Supplementary Note: Mutations in a 65-residue minibinder against a DUF6451 domain-containing protein

The most distinctive residue of this site is an arginine, a positive charge set on a target helix among isoleucines, with an exposed tyrosine further along the surface. The target is a DUF6451 domain-containing protein from Schistosoma margrebowiei. All structures and all effects on binding given here were computed from models; none was measured.

Target sequence: MENVESFTYLGSIIDEQGGSDADVKARIGKASTAFLQLKNIWNSKQLSTNIKVRIFNTNVKAVLLYRAETWRTTTTTIKKVQVFINSCLRKILNIHWPDTISNSLLWERTNQLPAEEEIRKRR
Starting binder sequence: MSREEAEIRARKRERAEAEWQKYTQDLINLTKRSPSGGKSSYDEREIERYVDKAEKYAELARLFQ

Folding the sequences together gives this model.
């Protein structure tokens, strides 16, 4: 049985000030760990996709993007955030190579906006 | 904004962030419990309650930043 880790991810990110490229990349790493901690949710056959997406939005994505409007970072780094989010959403939808869908369809099915637009809306 | 108003806003934000973290931690802990009695250790209604709370406090934290 795996040890239960305390969830310190949120506290770590809340304490950070606005991010450089390195800070944003570190956030992606922490968000990846948090996503893995919830793997039983993503793999559940009892939970609807709607609930899984809500959990992702609140417990992974919102923490990842917390105060993202203050970031001083490049478009390339924002694209890396988008790639991470898309990877998570595909896992939630149980979509694996070679069965892929476009980013546009992925976002439509999960009621998501592109990460750049999400950050812009946070002004 | 006066200094007093800023301090009240910060206190409200810190409380909201703490509640957000609490319900996120509760959700994670819930999902790591072993199944018992041939059933999953959680169901959608229990999960949804924690999600509702986490969503509420995450939104409040954002509003008071």
């Amino acid at each position: 049985m795996e040890n239960v880790e305390s969830f310190t991810y949120l506290g770590s990110i809340i304490d950070e000030q606005g991010g450089s490229d390195a800070d944003v990349k570190a956030r992606i790493g922490k968000a990846s760990t948090a996503f893995l901690q919830l793997k039983n949710i993503w793999n559940s056959k009892q939970l609807s996709t709607n609930i899984k997406v809500r959990i992702f939005n609140t417990n992974v994505k919102a923490v990842l993007l917390y105060r993202a409007e203050t970031w001083r970072t490049t478009t390339t780094t924002i694209k890396k955030v988008q790639v991470f989010i898309n990877s998570c959403l595909r896992k939630i939808l149980n979509i694996h190579w070679p069965d892929t869908i476009s980013n546009s369809l992925l976002w439509e099915r999960t009621n998501q906006l592109p990460a750049e637009e999400e950050i812009r809306k946070r002004r | 904004m006066s200094r007093e108003e800023a301090e009240i806003r910060a206190r409200k934000r810190e409380r909201a962030e703490a509640e957000w973290q609490k319900y996120t931690q509760d959700l994670i802990n819930l999902t790591k419990r072993s199944p018992s009695g041939g059933k999953s250790s959680y169901d959608e209604r229990e999960i949804e309650r924690y999600v509702d709370k986490a969503e509420k406090y995450a939104e409040l934290a954002r509003l008071f930043q």

The arginine is target R54 and the tyrosine is target Y66. In the starting design, helix 1 of the binder ran past target F7, L10, N59 and Y66, while helix 2 brought E48, D52 and E55 to R54. Each trial below was made on the best design so far.

Trial 1. The mutations were V51A/E55M, both in helix 2. V51 had lain against target R54 and I55; E55 had formed a salt bridge with R54 and rested on T58. Predicted affinity for the target, with the starting design as reference, decreased greatly, and the mutations were dropped. A51 made only slight contact with I55 and T58, and M55 kept T58 but not the salt bridge. Lost charge pairing at R54 probably contributed, though the two changes cannot be separated.

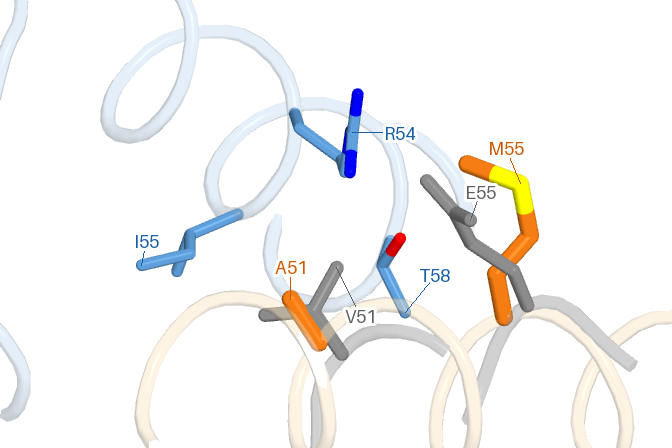
Close-up of V51A/E55M with target R54, I55 and T58; the old side chains are gray, the new ones orange and the target's residues blue. Here and below, any dashes link polar atoms that lie close in one sampled model; some don't hold up in repeat predictions, and the text doesn't count them.

Trial 2. The mutation was Q21K, in the middle of helix 1. The Q21 side chain had hydrogen-bonded to the backbone of target F7 and lain against L10. The Q21K variant was predicted to bind about as well as the best design so far, and Q21 was kept. K21 stayed against L10 but lost the hydrogen bond, which suggests that this bond added little.

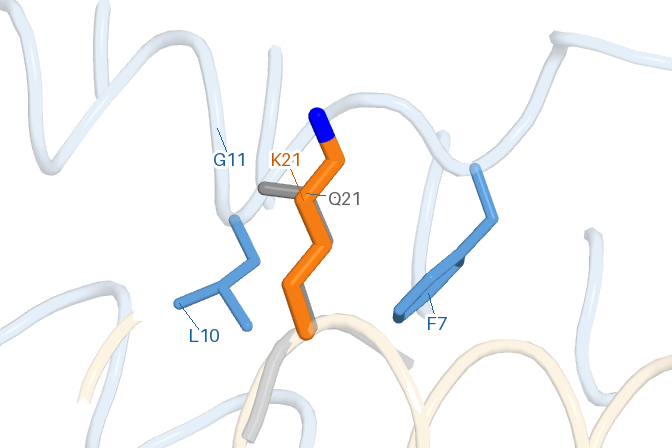
Close-up of Q21K with target F7, L10 and G11.

Trial 3. The mutations were K32R, at the end of helix 1, and Q65H, at the C-terminus. K32 had only grazed target V4, Q37 and N40, while Q65 had hydrogen-bonded to E69. When K32R/Q65H was introduced, the modelled complex was about as tight as before, and neither mutation was carried forward. R32 formed a salt bridge with target E5, and H65 moved onto R67. A new ion pair at the rim may have been offset by the lost hydrogen bond.

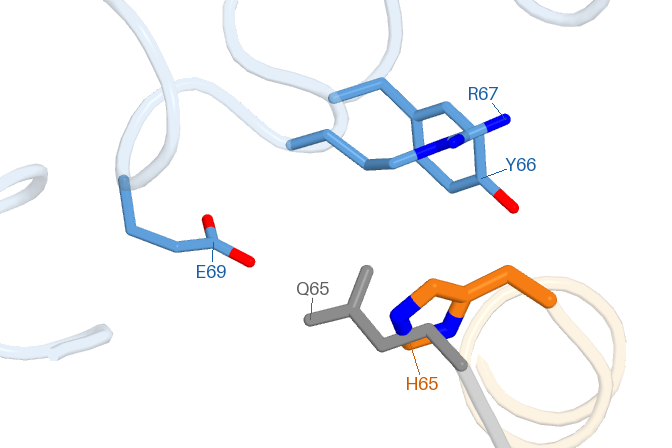
Close-up of Q65H with target Y66, R67 and E69.

Trial 4. The mutations were R13H, in helix 1, and R62E, near the end of helix 2. R13 had sat close to target R67, positive beside positive, and R62 had lightly touched R122. With R13H/R62E, the overall complex was predicted to be about as tightly bound, and both arginines stayed. H13 only brushed target Y66, whereas E62 lay against it. Easing the repulsion near R67 brought no visible gain, perhaps because these contacts are peripheral.

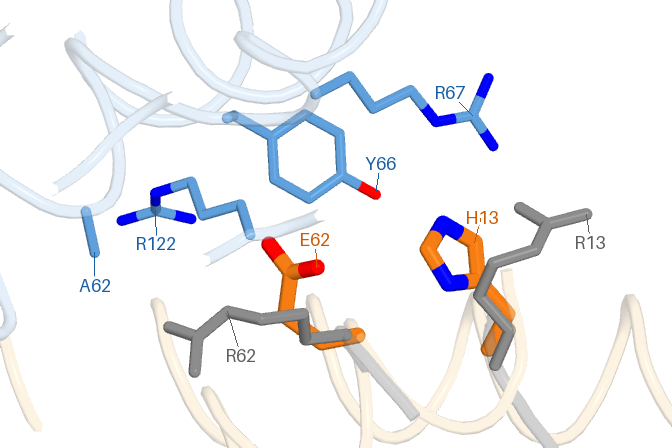
Close-up of R13H/R62E with target A62, Y66, R67 and R122.

Trial 5. The mutations were I28V, in helix 1, and Q65M, at the C-terminus. I28 had nestled against target F7 and L38; Q65 had hydrogen-bonded to E69. With I28V/Q65M, the binder's engagement with the target was predicted to be enhanced, and both mutations were carried forward. V28 kept L38 but not F7, and M65 covered part of R67. Elsewhere, A54 now met T58. The flexible, apolar methionine may have suited the long R67 side chain, but the pair was not separated.

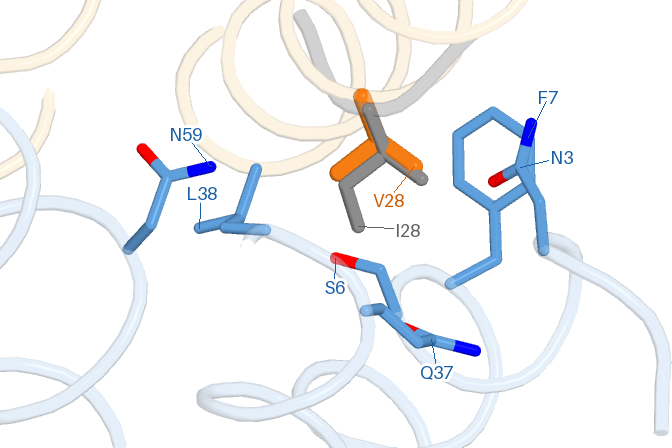
Close-up of I28V with target N3, S6, F7, Q37, L38 and N59.

Trial 6. The mutations were K32A, at the end of helix 1, and D52S, in helix 2. K32 had lightly touched target Q37, and D52 had formed a salt bridge with R54. The K32A/D52S variant was predicted to bind worse than the best design so far and was set aside. A32 and S52 made only slight contacts, with N40 and R54 respectively. The binder also shifted, and E17 lost I14, Y66 and R67. Loss of a negative charge beside R54 is a likely factor, though not an isolated one.

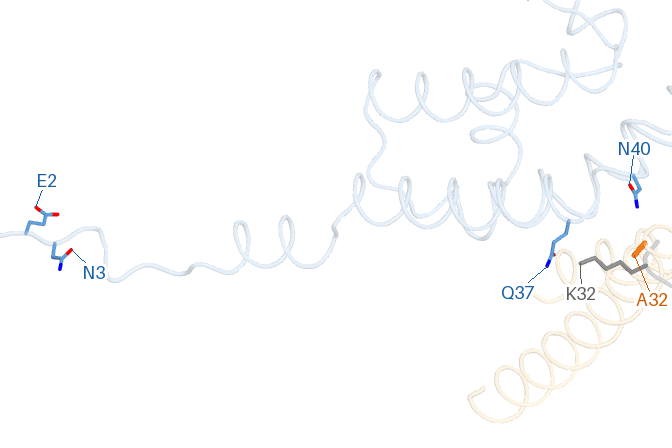
Close-up of K32A with target E2, N3, Q37 and N40.

Trial 7. The mutations were T24V, in helix 1, and A54N, in helix 2. T24 had lain against target N59 and hydrogen-bonded to it through its backbone; A54 had rested on T58. Predicted affinity following T24V/A54N, with the best design so far as reference, decreased greatly, and both were rejected. The model did not place this variant reliably, so its contacts cannot be described. Valine removes a hydroxyl beside polar N59, which may have hurt, but A54N may be equally to blame.

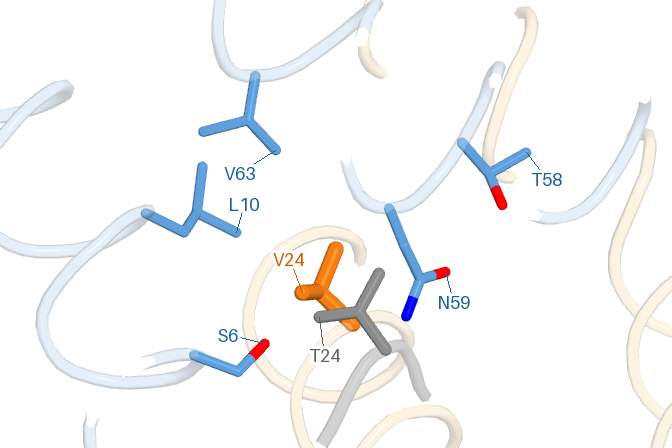
Close-up of T24V, with the variant laid onto the earlier design's pose, and target S6, L10, T58, N59 and V63.

Trial 8. The mutations were K22L, in helix 1, and A54K, in helix 2. K22 had no lasting contact with the target, and A54 had rested on T58. The K22L/A54K variant was predicted to bind less avidly than the best design so far, and neither change was kept. K54 held on to T58 and even gained a hydrogen bond to N59, while L22 still met nothing. E17, however, lost I14 and Y66. The longer, charged side chain may have disturbed the fit between the helices and the target.

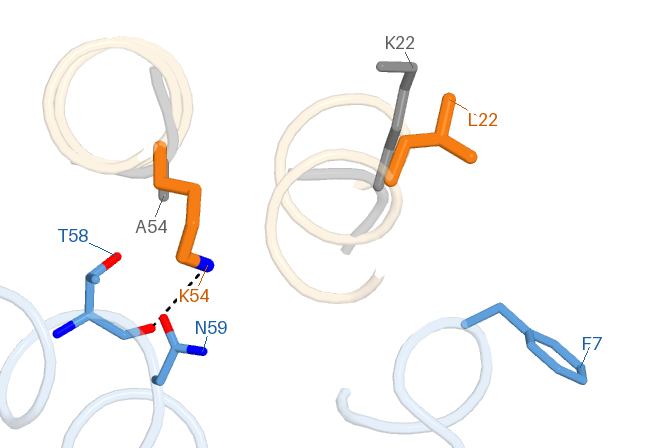
Close-up of K22L/A54K with target F7, T58 and N59.

Trial 9. The mutations were S41A, in the loop, and E44L, at the start of helix 2. S41 had lightly touched target Q46; E44 had lain against L47 and hydrogen-bonded to S48. When S41A/E44L was introduced, the modelled complex was about as tight as before, and the best design so far was unchanged. L44 only skimmed Q46 and L47, and A41 touched nothing. K39 gained a backbone hydrogen bond to Q46, which may have compensated in part.

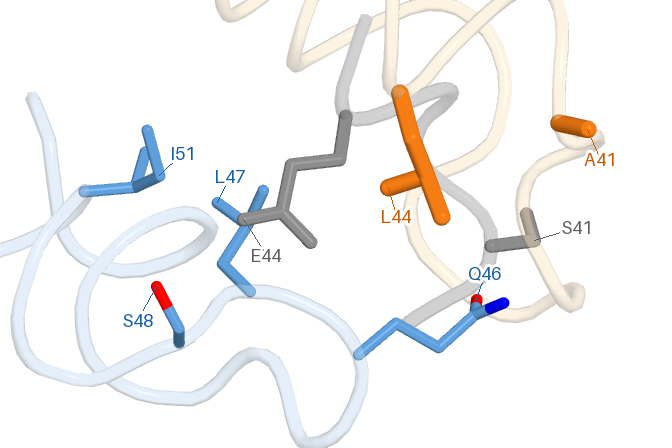
Close-up of S41A/E44L with target Q46, L47, S48 and I51.

Trial 10. The mutation was Y42V, in the loop. Y42 had spread over target N40, I41, S44 and L47. With Y42V, the overall complex was predicted to be about as tightly bound, and Y42 was retained. V42 made only slight contact with Q46 and L47, while E44 gained contact with I51. The broad aromatic contact was apparently not essential here; the contacts do not fully explain why.

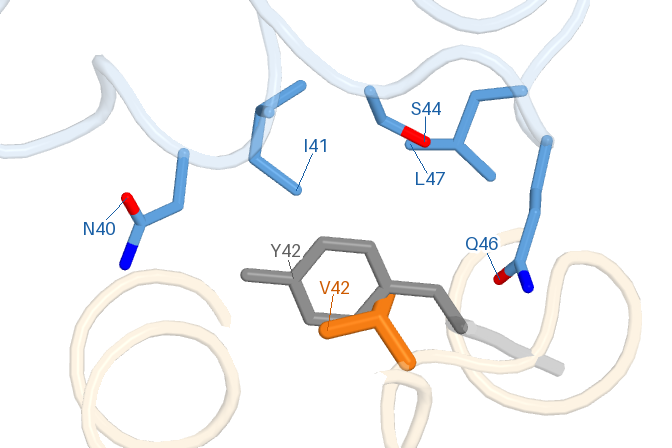
Close-up of Y42V with target N40, I41, S44, Q46 and L47.

Trial 11. The mutation was E55Q, in helix 2. E55 had held target R54 in a salt bridge and rested on T58. With E55Q, the binder's engagement with the target was predicted to be impaired, and E55 was kept. Q55 still hydrogen-bonded to R54 but no longer lay against T58, and E17 lost Y66 and R67. Because this was a single mutation of similar size, the missing negative charge is the likeliest cause.

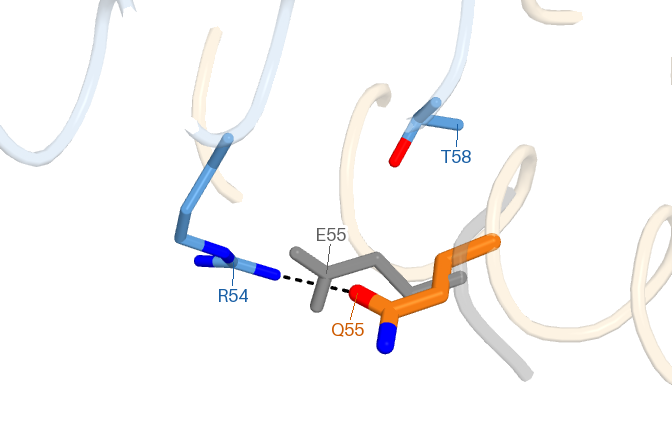
Close-up of E55Q with target R54 and T58.

Trial 12. The mutations were T24S and T31S, both in helix 1. T24 had lain against target N59, with a backbone hydrogen bond to it, and T31 had rested on I41. The T24S/T31S variant was predicted to bind better than the best design so far, and both serines were carried forward. S24 met Y9 and bonded to N59 through both backbone and side chain; S31 kept I41 and added a backbone hydrogen bond to N40. Smaller hydroxyl side chains may have allowed a closer approach, although some contacts of E17, W20 and L27 were lost.

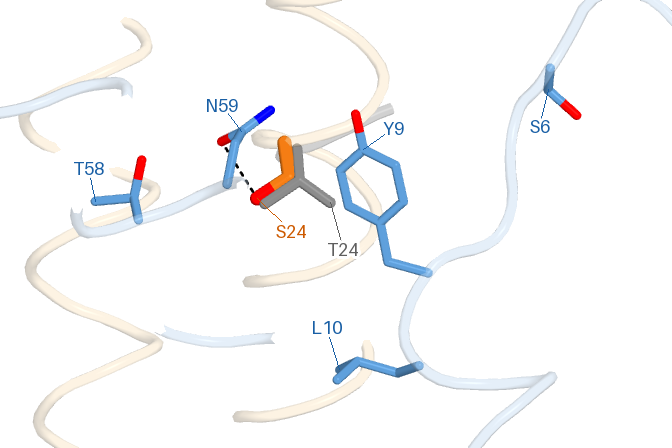
Close-up of T24S with target S6, Y9, L10, T58 and N59.

Trial 13. The mutation was P35S, in the loop between the helices. P35 had no lasting contact with the target. Predicted affinity following P35S, with the best design so far as reference, was maintained, and P35 stayed. S35 also touched nothing. Y42 lost contact with N40, I41 and S44, again without a clear penalty. A position facing away from the target would be expected to matter little.

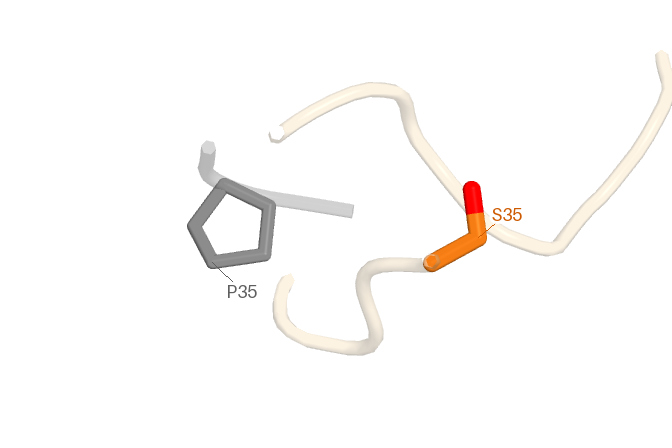
Close-up of P35S, with the old binder laid onto the new pose; no target residue is close enough to be drawn.

Trial 14. The mutation was A58L, in the second half of helix 2. A58 had made no lasting contact with the target. The A58L variant was predicted to bind more avidly than the best design so far, and L58 was carried forward. L58 reached target A62. Added apolar contact is the simplest explanation, and no other mutation was present to share the credit.

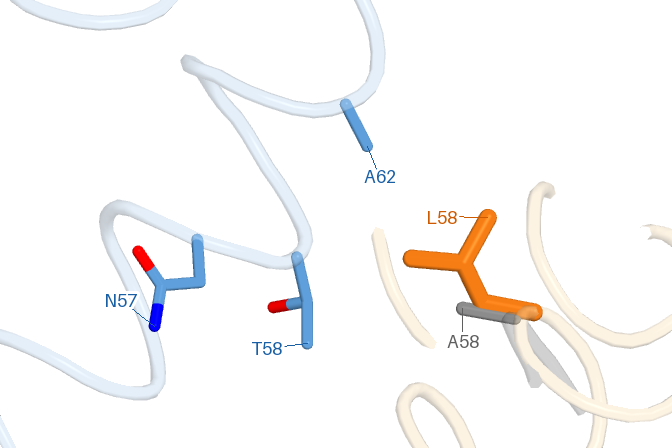
Close-up of A58L with target N57, T58 and A62.

Trial 15. The mutations were V51T and R62Y, both in helix 2. V51 had lain against target R54 and I55, and R62 had sat near R122, another positive charge. When V51T/R62Y was introduced, the modelled complex was about as tight as before, and neither mutation was adopted. T51 touched I51, R54 and I55, and Y62 met Y66 and R122. These gains may have been balanced by losses elsewhere, including the hydrogen bond from E44 to S48.

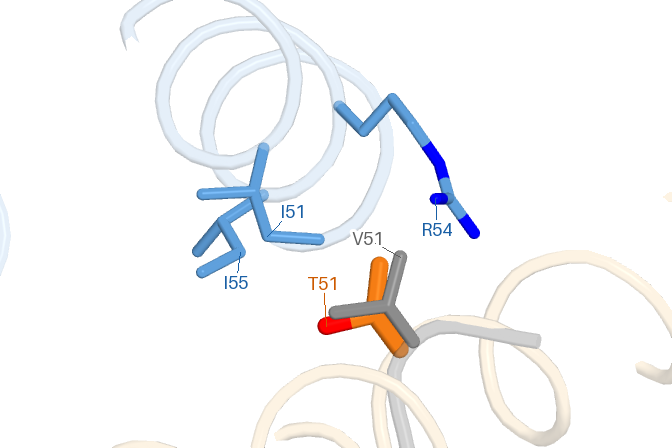
Close-up of V51T with target I51, R54 and I55.

Trial 16. The mutations were L27G, in helix 1, and Y42W, in the loop. L27 had lightly touched target L38, T58 and N59; Y42 had covered N40, I41, S44 and L47, with a backbone hydrogen bond to Q46. With L27G/Y42W, the overall complex was predicted to be more loosely bound, and both were discarded. G27 touched nothing, and W42 lost N40 and the bond to Q46. Glycine removes an apolar side chain and tends to loosen a helix, a plausible cause that the pairing leaves unproven.

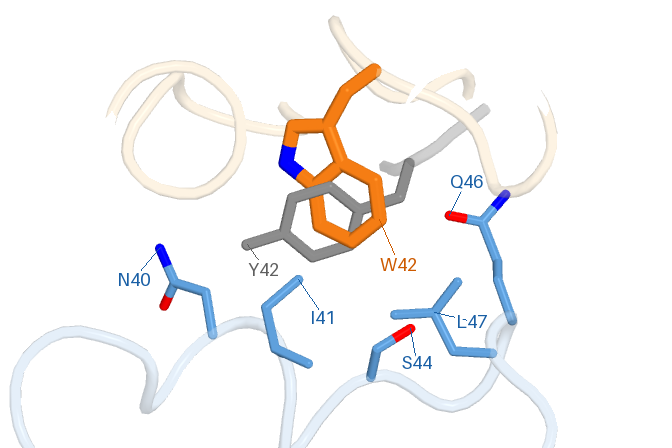
Close-up of Y42W with target N40, I41, S44, Q46 and L47.

The overall best was therefore the design from trial 14, carrying T24S, I28V, T31S, A58L and Q65M. It was predicted to bind far better than the starting design.

Final binder sequence: MSREEAEIRARKRERAEAEWQKYSQDLVNLSKRSPSGGKSSYDEREIERYVDKAEKYLELARLFM

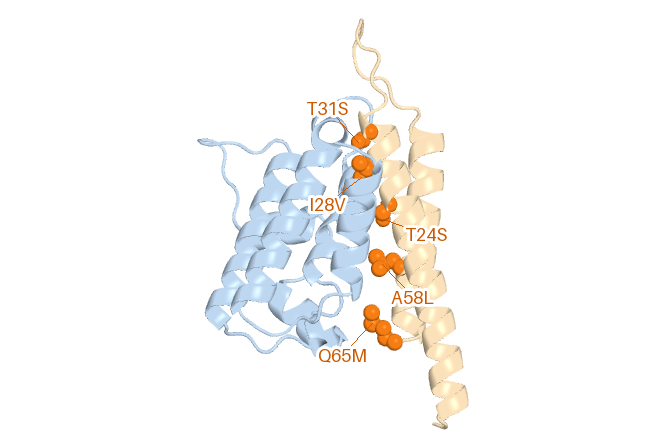
The whole final complex, with the target pale blue, the binder pale orange and the side chains that differ from the start shown as orange spheres.

What this target wants from a binder, as far as the predictions show, is first a cluster of acids at target R54. They favor glutamate at binder position 55, where even glutamine was weaker, and probably aspartate at 52, although its loss was seen only alongside K32A. E48 also pairs with R54 but was never varied.

Along helix 1, the predictions favor small hydroxyl side chains at 24 and 31, near target N59, N40 and I41, and valine at 28 against L38. These gains came in pairs, valine's with M65, so individual credit is uncertain. Valine at 24 is best avoided, with the caution that it was tried only with A54N.

In helix 2, leucine at 58 is favored for its apolar contact with target A62. Position 54 is best left as small alanine, since both larger polar replacements accompanied weaker predictions. Position 51 accepted threonine beside R54 and I55, whereas alanine appeared only in a much weaker pair. Glycine at 27 is a doubtful choice.

Positions 21, 35 and 42 tolerated the single mutations tried, so they offer room for change, though tryptophan at 42 remains unresolved.